# Mutating a nanobody against a RidA family protein

The starting design was a 126-residue nanobody (VHH) that sat against a largely helical face of a RidA family protein, using all three CDRs and part of its framework. Every structure and outcome here was computed, and none was measured.

Target sequence: MSLELINPADLPVPEMYTQVVIATGSKLVFISGQQPEDTNGKLVGHGDFAAQARLSFANLGRALSAAGARPDQVCKITIYIVGYNRDEHVPIIETEQISLFGDHKPANVIVGVAIMSPGYLIEVDAIAVI

Starting nanobody: EVQLVESGGGLVQPGGSLRLSCAASGRTDGIHLMAWYRQAPGKGRELVAGITSKGKLLYADSVKGRFTISRDNAKNTLYLQMNSLRPEDTAVYYCAAFKWPDDEEQYHMGDTKIYWGQGTLVTVSS

A model of the two together, with the target as the first chain:
């Protein structure tokens, strides 16, 4: 498998993601949105976005491991945030992205949503190629 | 451009303390997050502690209660007070600054610039 990461000259060059990712491999891996839940399905970090983001990204790492995918094989992530506020949320997301992906920069979108299940503030999904 | 200069690493016995400093200079307006990361041999880089421009403090579970992050805004300096050090805290510690772009005419949400220090080695051994 291979990933080709492209930032075209006529688009900005971001530090935390890549504009275009071309993936070649034999298996597509689709990971459901990972929520800030423990193994019993209980919400952890009620009212605490940073705690919820930490657990959602940790759960994403667990899902990747279960598929036999490494973080550097992730092509794209989508981050859903209730009441998205750049100044409040982006710094926290940046810490979690670097912790999981290191220098790897998948394609990325952050989407603000009106509501999720009560108490849930964040959900993260991913696509990988093996 | 932002420059980060780290200091304060060294060799220390288990149970000891160190204080790391990271002086930021250059175009520091727009820094929204400063953080300490560490990397032990054969491991990935992990967050140790962070402080947002709005004052939110972030700590790794493994250091909570032992390490304290702080910032002196007048000196543009980030500190990490490390108490009760353990051999597993041995790593290269990196200062990082996350900044909104300088271009006021073309400022885009999410276009963070990341600046890293050179790293300072902390060794905890008897």
């Amino acid at each position: 498998m291979s990933l080709e990461l492209i930032n075209p000259a006529d688009l900005p060059v971001p530090e935390m993601y890549t504009q275009v990712v071309i993936a070649t491999g034999s298996k597509l891996v689709f990971i459901s949105g990972q929520q800030p839940e423990d193994t019993n399905g209980k919400l952890v970090g009620h009212g605490d976005f940073a705690a919820q983001a930490r657990l959602s990204f940790a759960n994403l790492g667990r899902a990747l491991s279960a598929a036999g995918a490494r973080p550097d094989q992730v092509c794209k992530i989508t981050i859903y945030i209730v009441g998205y506020n750049r100044d409040e949320h982006v710094p926290i997301i940046e810490t979690e992205q670097i912790s999981l992906f290191g220098d790897h920069k998948p394609a990325n979108v952050i989407v603000g949503v009106a509501i999720m299940s009560p108490g849930y503030l964040i959900e993260v999904d991913a696509i990988a190629v093996i | 451009e932002v420059q980060l200069v780290e200091s304060g690493g060294g060799l220390v016995q288990p149970g000891g303390s160190l204080r790391l400093s990271c002086a930021a200079s250059g175009r520091t307006d727009g820094i929204h997050l400063m953080a300490w990361y560490r990397q032990a041999p054969g491991k990935g880089r992990e967050l140790v502690a962070g402080i947002t421009s709005k004052g939110k403090l972030l700590y790794a579970d493994s250091v909570k209660g032992r390490f304290t992050i702080s910032r002196d805004n007048a000196k543009n300096t980030l500190y990490l007070q490390m108490n009760s050090l353990r051999p597993e805290d041995t790593a290269v510690y990196y200062c990082a600054a996350f900044k909104w772009p300088d271009d006021e005419e073309q400022y885009h949400m999410g276009d963070t610039k990341i600046y890293w220090g050179q790293g300072t080695l902390v060794t905890v051994s008897s």

Numbering is sequential along each chain, with no antibody scheme, and residues belong to the nanobody unless marked as the target's.

H32, L33, L47, T52 and L58 covered the target's P91, I92 and T95, while Y37 and F98 met target I98. H32 and T112 hydrogen-bonded to target E94. W100 lay against target R86 and V90, and I114 against target E15 and M16. K56 and D61 formed salt bridges with target D48 and R54, respectively.

## Round 1: W100→L

Variant W100→L showed a large loss of predicted affinity. The CDR3 tryptophan had rested against target R86 and V90, and with leucine the nanobody could not be placed reliably. A broad indole ring probably covered the arginine and valine in a way that the smaller side chain could not.

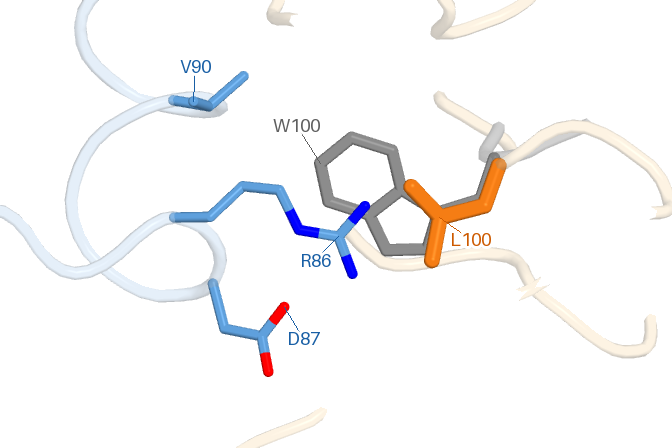
W100→L beside target R86, D87 and V90, with the old side chain gray, the new one orange and target residues blue. Throughout, dashed lines are the polar contacts of just the one model drawn; only those that persist from model to model count as bonds in the text.

## Round 2: F98→I

The modelled grip of the F98→I variant on the target loosened. In CDR3, F98 had lain against the target's helical E94 and I98; the variant had no dependable binding position. Isoleucine is also hydrophobic, so the flat ring shape seemed to matter.

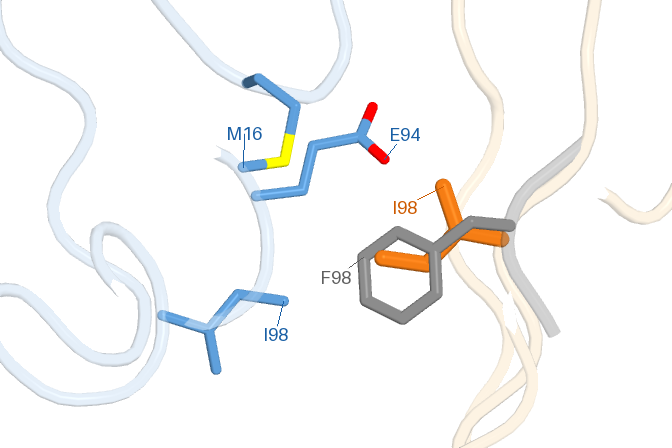
F98→I with target M16, E94 and I98.

## Round 3: T52→V/Y59→F

Taken as a pair, T52→V/Y59→F appeared binding-neutral in the prediction, and the start remained the incumbent. V52 still touched target P91, and F59 kept the backbone hydrogen bond to target R54. Each mutation removed a CDR2 hydroxyl that these contacts apparently did not need.

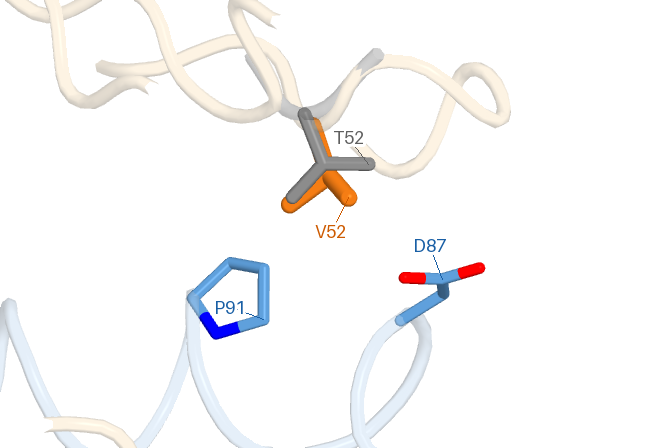
T52→V with target D87 and P91.

## Round 4: K54→Y/I114→Y

Variant K54→Y/I114→Y lost much predicted affinity. K54 in CDR2 had touched target D87, and I114 in CDR3 had met the target's loop at E15 and M16. No reliable complex emerged. Losing a positive charge near aspartate or crowding the loop could have been responsible, but the mutations were not separated.

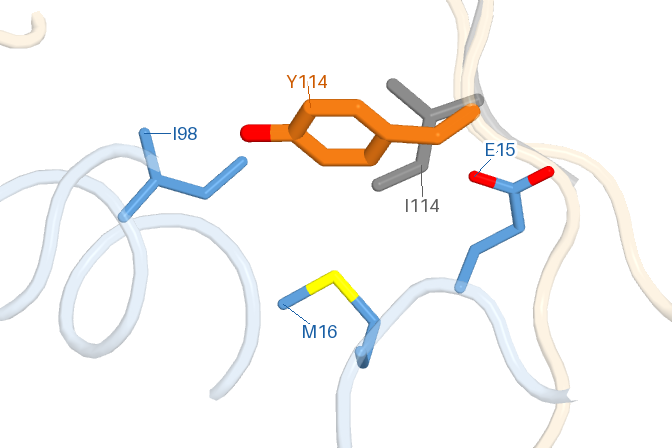
I114→Y, laid onto the earlier design's pose, with target E15, M16 and I98.

## Round 5: P101→I

The predicted grip of the P101→I variant tightened, and it became the incumbent. Neither side chain at this CDR3 position made lasting contact with the target, but K113 gained a salt bridge to target E15. Releasing proline's backbone constraint may have let the loop settle more favorably.

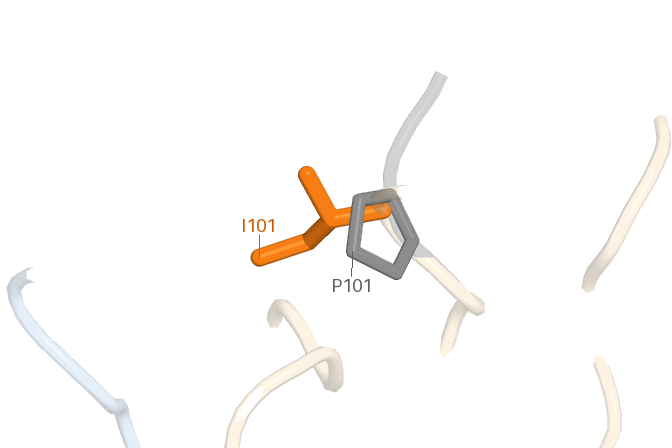
P101→I, with no target residue near enough to draw.

## Round 6: L58→T/W100→H

Together, L58→T/W100→H were predicted to disfavor binding strongly. L58 in CDR2 had covered target I92 and T95, and W100 had covered target R86 and V90. The variant's placement was uncertain, plausibly because both replacements were smaller and more polar.

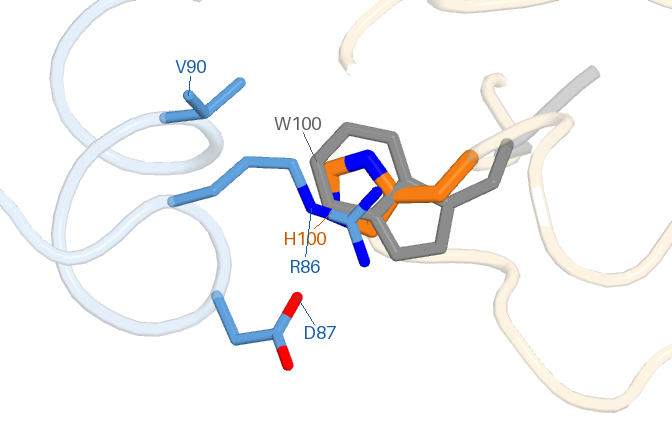
W100→H with target R86, D87 and V90.

## Round 7: F98→R/W100→A

For F98→R/W100→A, computed affinity fell sharply. The rings that had met target E94 and I98, and target R86 and V90, were both gone, and no convincing arrangement remained. This agreed with rounds 1 and 2, although each mutation's share was unknown.

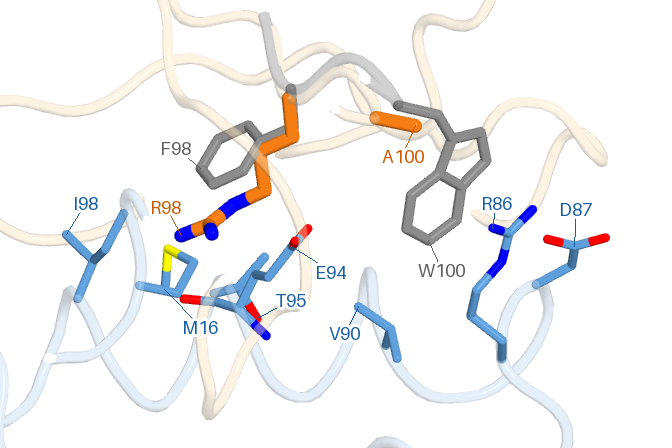
F98→R/W100→A, laid onto the earlier design's pose, with target residues including R86, V90, E94 and I98.

## Round 8: T112→M/K113→W

The modelled grip of the T112→M/K113→W variant loosened greatly. These CDR3 residues had supplied a hydrogen bond to target E94 and a salt bridge to target E15. The variant could not be positioned with confidence; bulky, uncharged side chains were probably poor partners for the glutamates.

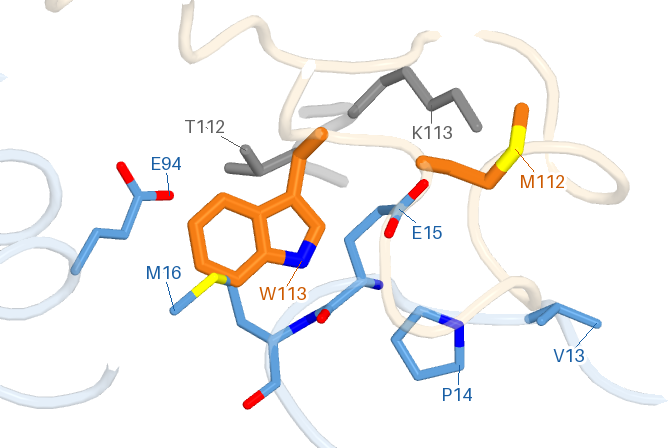
T112→M/K113→W, laid onto the earlier design's pose, with target residues including E15, M16 and E94.

## Round 9: E104→G/E105→P

As a pair, E104→G/E105→P appeared to favor binding in the model, and both joined I101 in the incumbent. The new CDR3 residues only grazed target R86. However, D102 gained a salt bridge to that arginine, and M109 reached target E94.

A reshaped, less acidic loop may have outweighed the costs: L33 and L58 left target T95, I114 left target E15, and K64 approached the like-charged target R54.

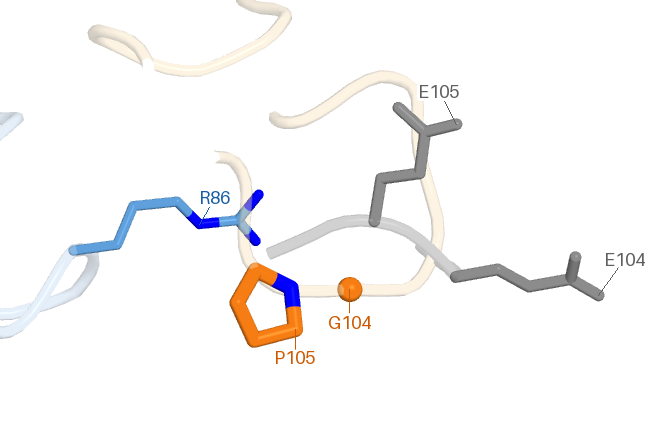
E104→G/E105→P near target R86, with the old binder laid onto the new pose.

## Round 10: D102→W/T112→N

Variant D102→W/T112→N showed a steep drop in predicted affinity. D102 had paired with target R86, and T112 had hydrogen-bonded to target E94. No trustworthy complex was obtained. Tryptophan cannot form the salt bridge, and asparagine, although polar, may have lacked threonine's fit.

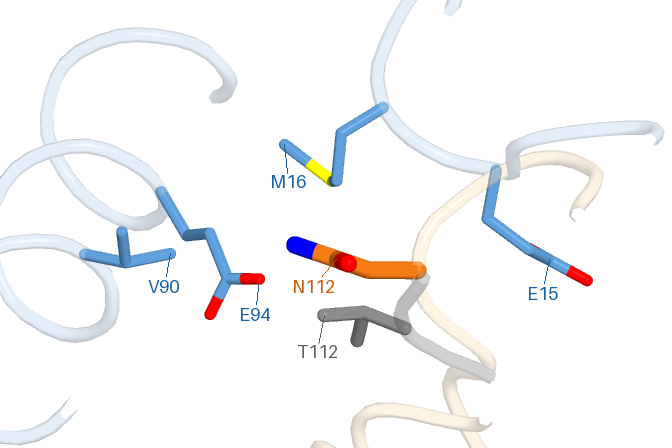
T112→N, laid onto the earlier design's pose, with target E15, M16, V90 and E94.

## Round 11: T52→Y/M109→H

The computed grip of the T52→Y/M109→H variant weakened greatly. M109 in CDR3 had nestled among target M16, I93, E94, Q97, N108 and I110, whereas histidine met only target Y17 and I110. Y52 kept target P91 and added I92, while L33 and L58 lost their respective contacts with those residues. Crowding by tyrosine, a poor histidine fit, or both could explain the result.

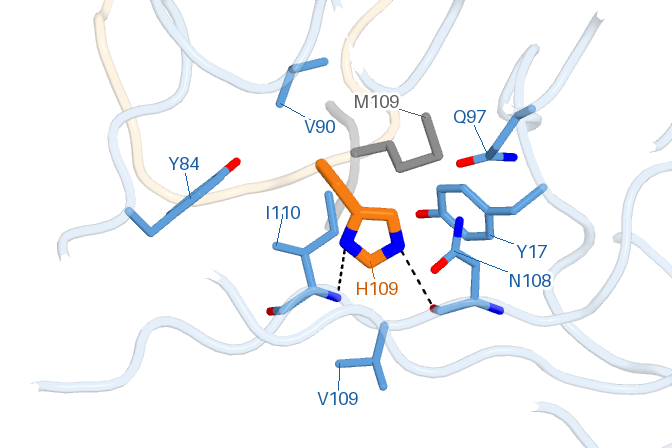
M109→H with target residues including Y17, Q97, N108 and I110.

## Round 12: T52→K/M109→T

In combination, T52→K/M109→T were predicted to disfavor binding heavily. T109 retained only target I110. K52 added a hydrogen bond to the backbone of target E88, but the salt bridges from K56 to target D48 and from D102 to target R86 disappeared. A larger residue at position 52 may again have disturbed its surroundings, though its effect was not isolated.

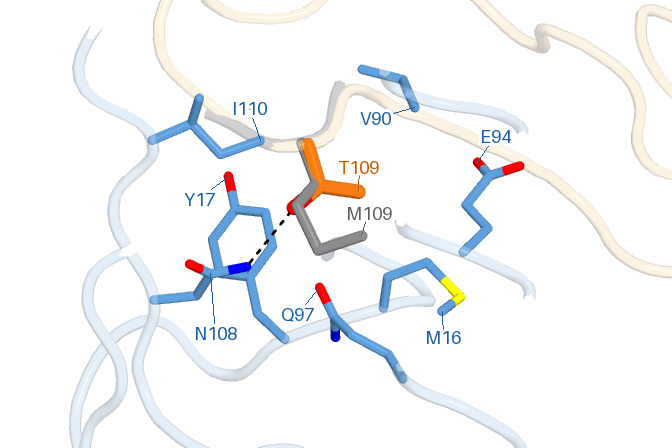
M109→T with target residues including M16, E94, N108 and I110.

## Round 13: Y107→I

Variant Y107→I lost predicted affinity. The CDR3 tyrosine had only brushed target I110, and isoleucine brushed target Y84 instead. L33 regained target T95 and I114 regained target E15, so the contacts did not explain the loss.

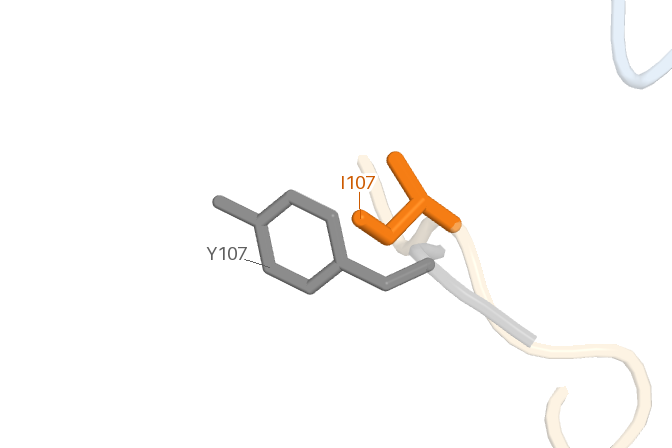
Y107→I, with no target residue near enough to draw.

## Round 14: G30→N/F98→H

The modelled grip of the G30→N/F98→H variant tightened, and both mutations entered the incumbent. Position 30 in CDR1 had no persistent target contact before or after. H98 exchanged phenylalanine's packing for a hydrogen bond to target E94.

Elsewhere, W116 met target I98, I114 met target E15, and L47 gained a backbone hydrogen bond to target S99, while H32, L33 and T52 gave up some packing. Unlike isoleucine or arginine, histidine kept an aromatic ring, and its polarity plausibly suited the glutamate. A contribution from N30 could not be excluded.

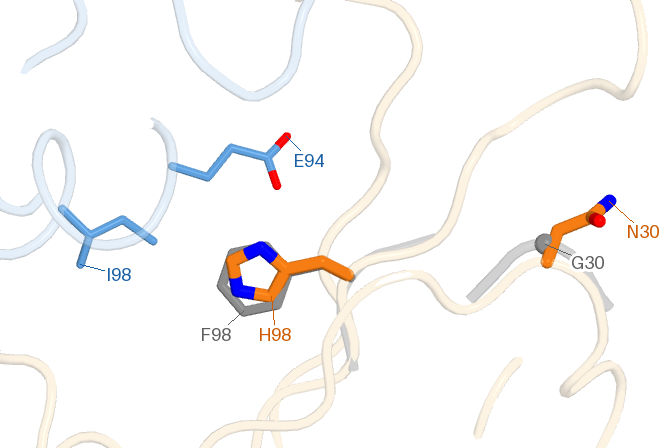
G30→N/F98→H with target E94 and I98.

## Round 15: Q106→S/M109→P

Taken together, Q106→S/M109→P appeared neutral for predicted binding and were not kept. Position 106 made no stable target contact in either form. Proline gave up methionine's packing against target M16, I93, E94 and I110, and the contacts did not reveal why this was tolerated. Lost methionine packing alone therefore seemed an insufficient explanation for rounds 11 and 12.

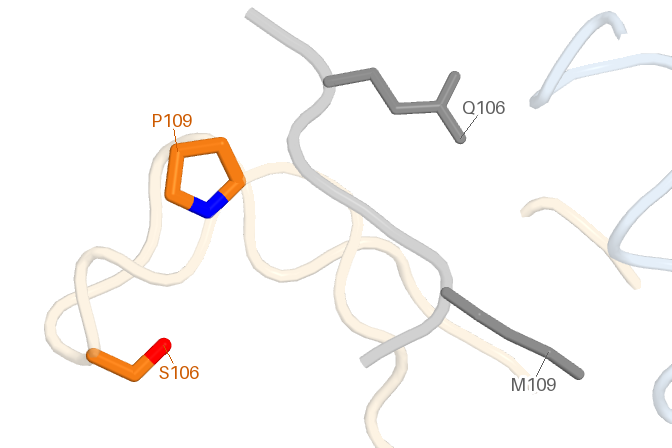
Q106→S/M109→P, with the old binder laid onto the new pose and no target residue near enough to draw.

## Round 16: H32→R

Variant H32→R showed lower predicted affinity. Arginine kept this CDR1 position against target P91 but lost the hydrogen bond to target E94, despite its complementary charge. H98, W100 and I114 gained contacts, but L58 left target I92 and the salt bridge from D61 to target R54 broke. The compact histidine probably fitted the available space better.

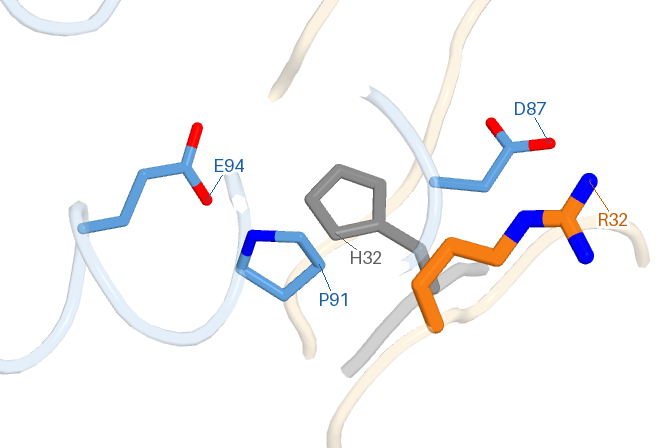
H32→R with target D87, P91 and E94.

## What the predictions favored

The best design came from round 14 and carried G30→N/F98→H/P101→I/E104→G/E105→P. Its predicted binding was far better than that of the start, and its interface was modelled with confidence.

Final nanobody: EVQLVESGGGLVQPGGSLRLSCAASGRTDNIHLMAWYRQAPGKGRELVAGITSKGKLLYADSVKGRFTISRDNAKNTLYLQMNSLRPEDTAVYYCAAHKWIDDGPQYHMGDTKIYWGQGTLVTVSS

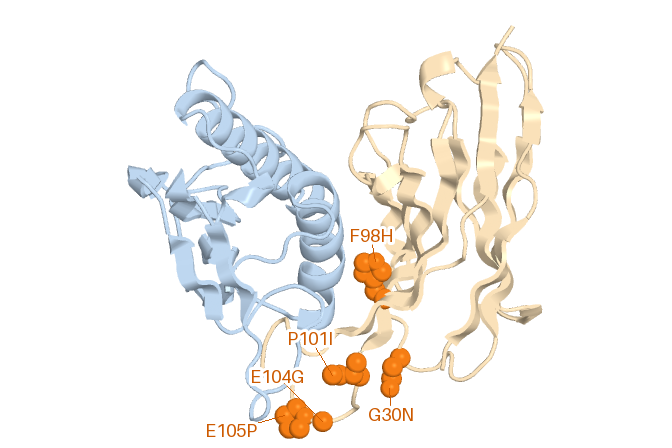
The final complex, with the target pale blue, the binder pale orange and side chains that differ from the start as orange spheres.

The predictions favored compact hydrogen-bonding partners around target E94, supplied by H32, H98 and T112, and a large aromatic W100 against target R86, D87 and V90. Y37, L47, L58 and W116 provided hydrophobic cover for target I92, T95 and I98, while H108 hydrogen-bonded to target Y17. K56, D61 and K113 complemented the charges of target D48, R54 and E15.

Predicted gains also came from CDR3 positions with little direct contact (101, and 104 with 105), whereas the well-packed M109 was replaceable in one pairing. The predictions argued against shrinking W100, removing the ring at 98, or introducing R32 or I107. On the less certain evidence of paired mutations, they also discouraged large side chains at 52 and bulkier replacements at 112–114.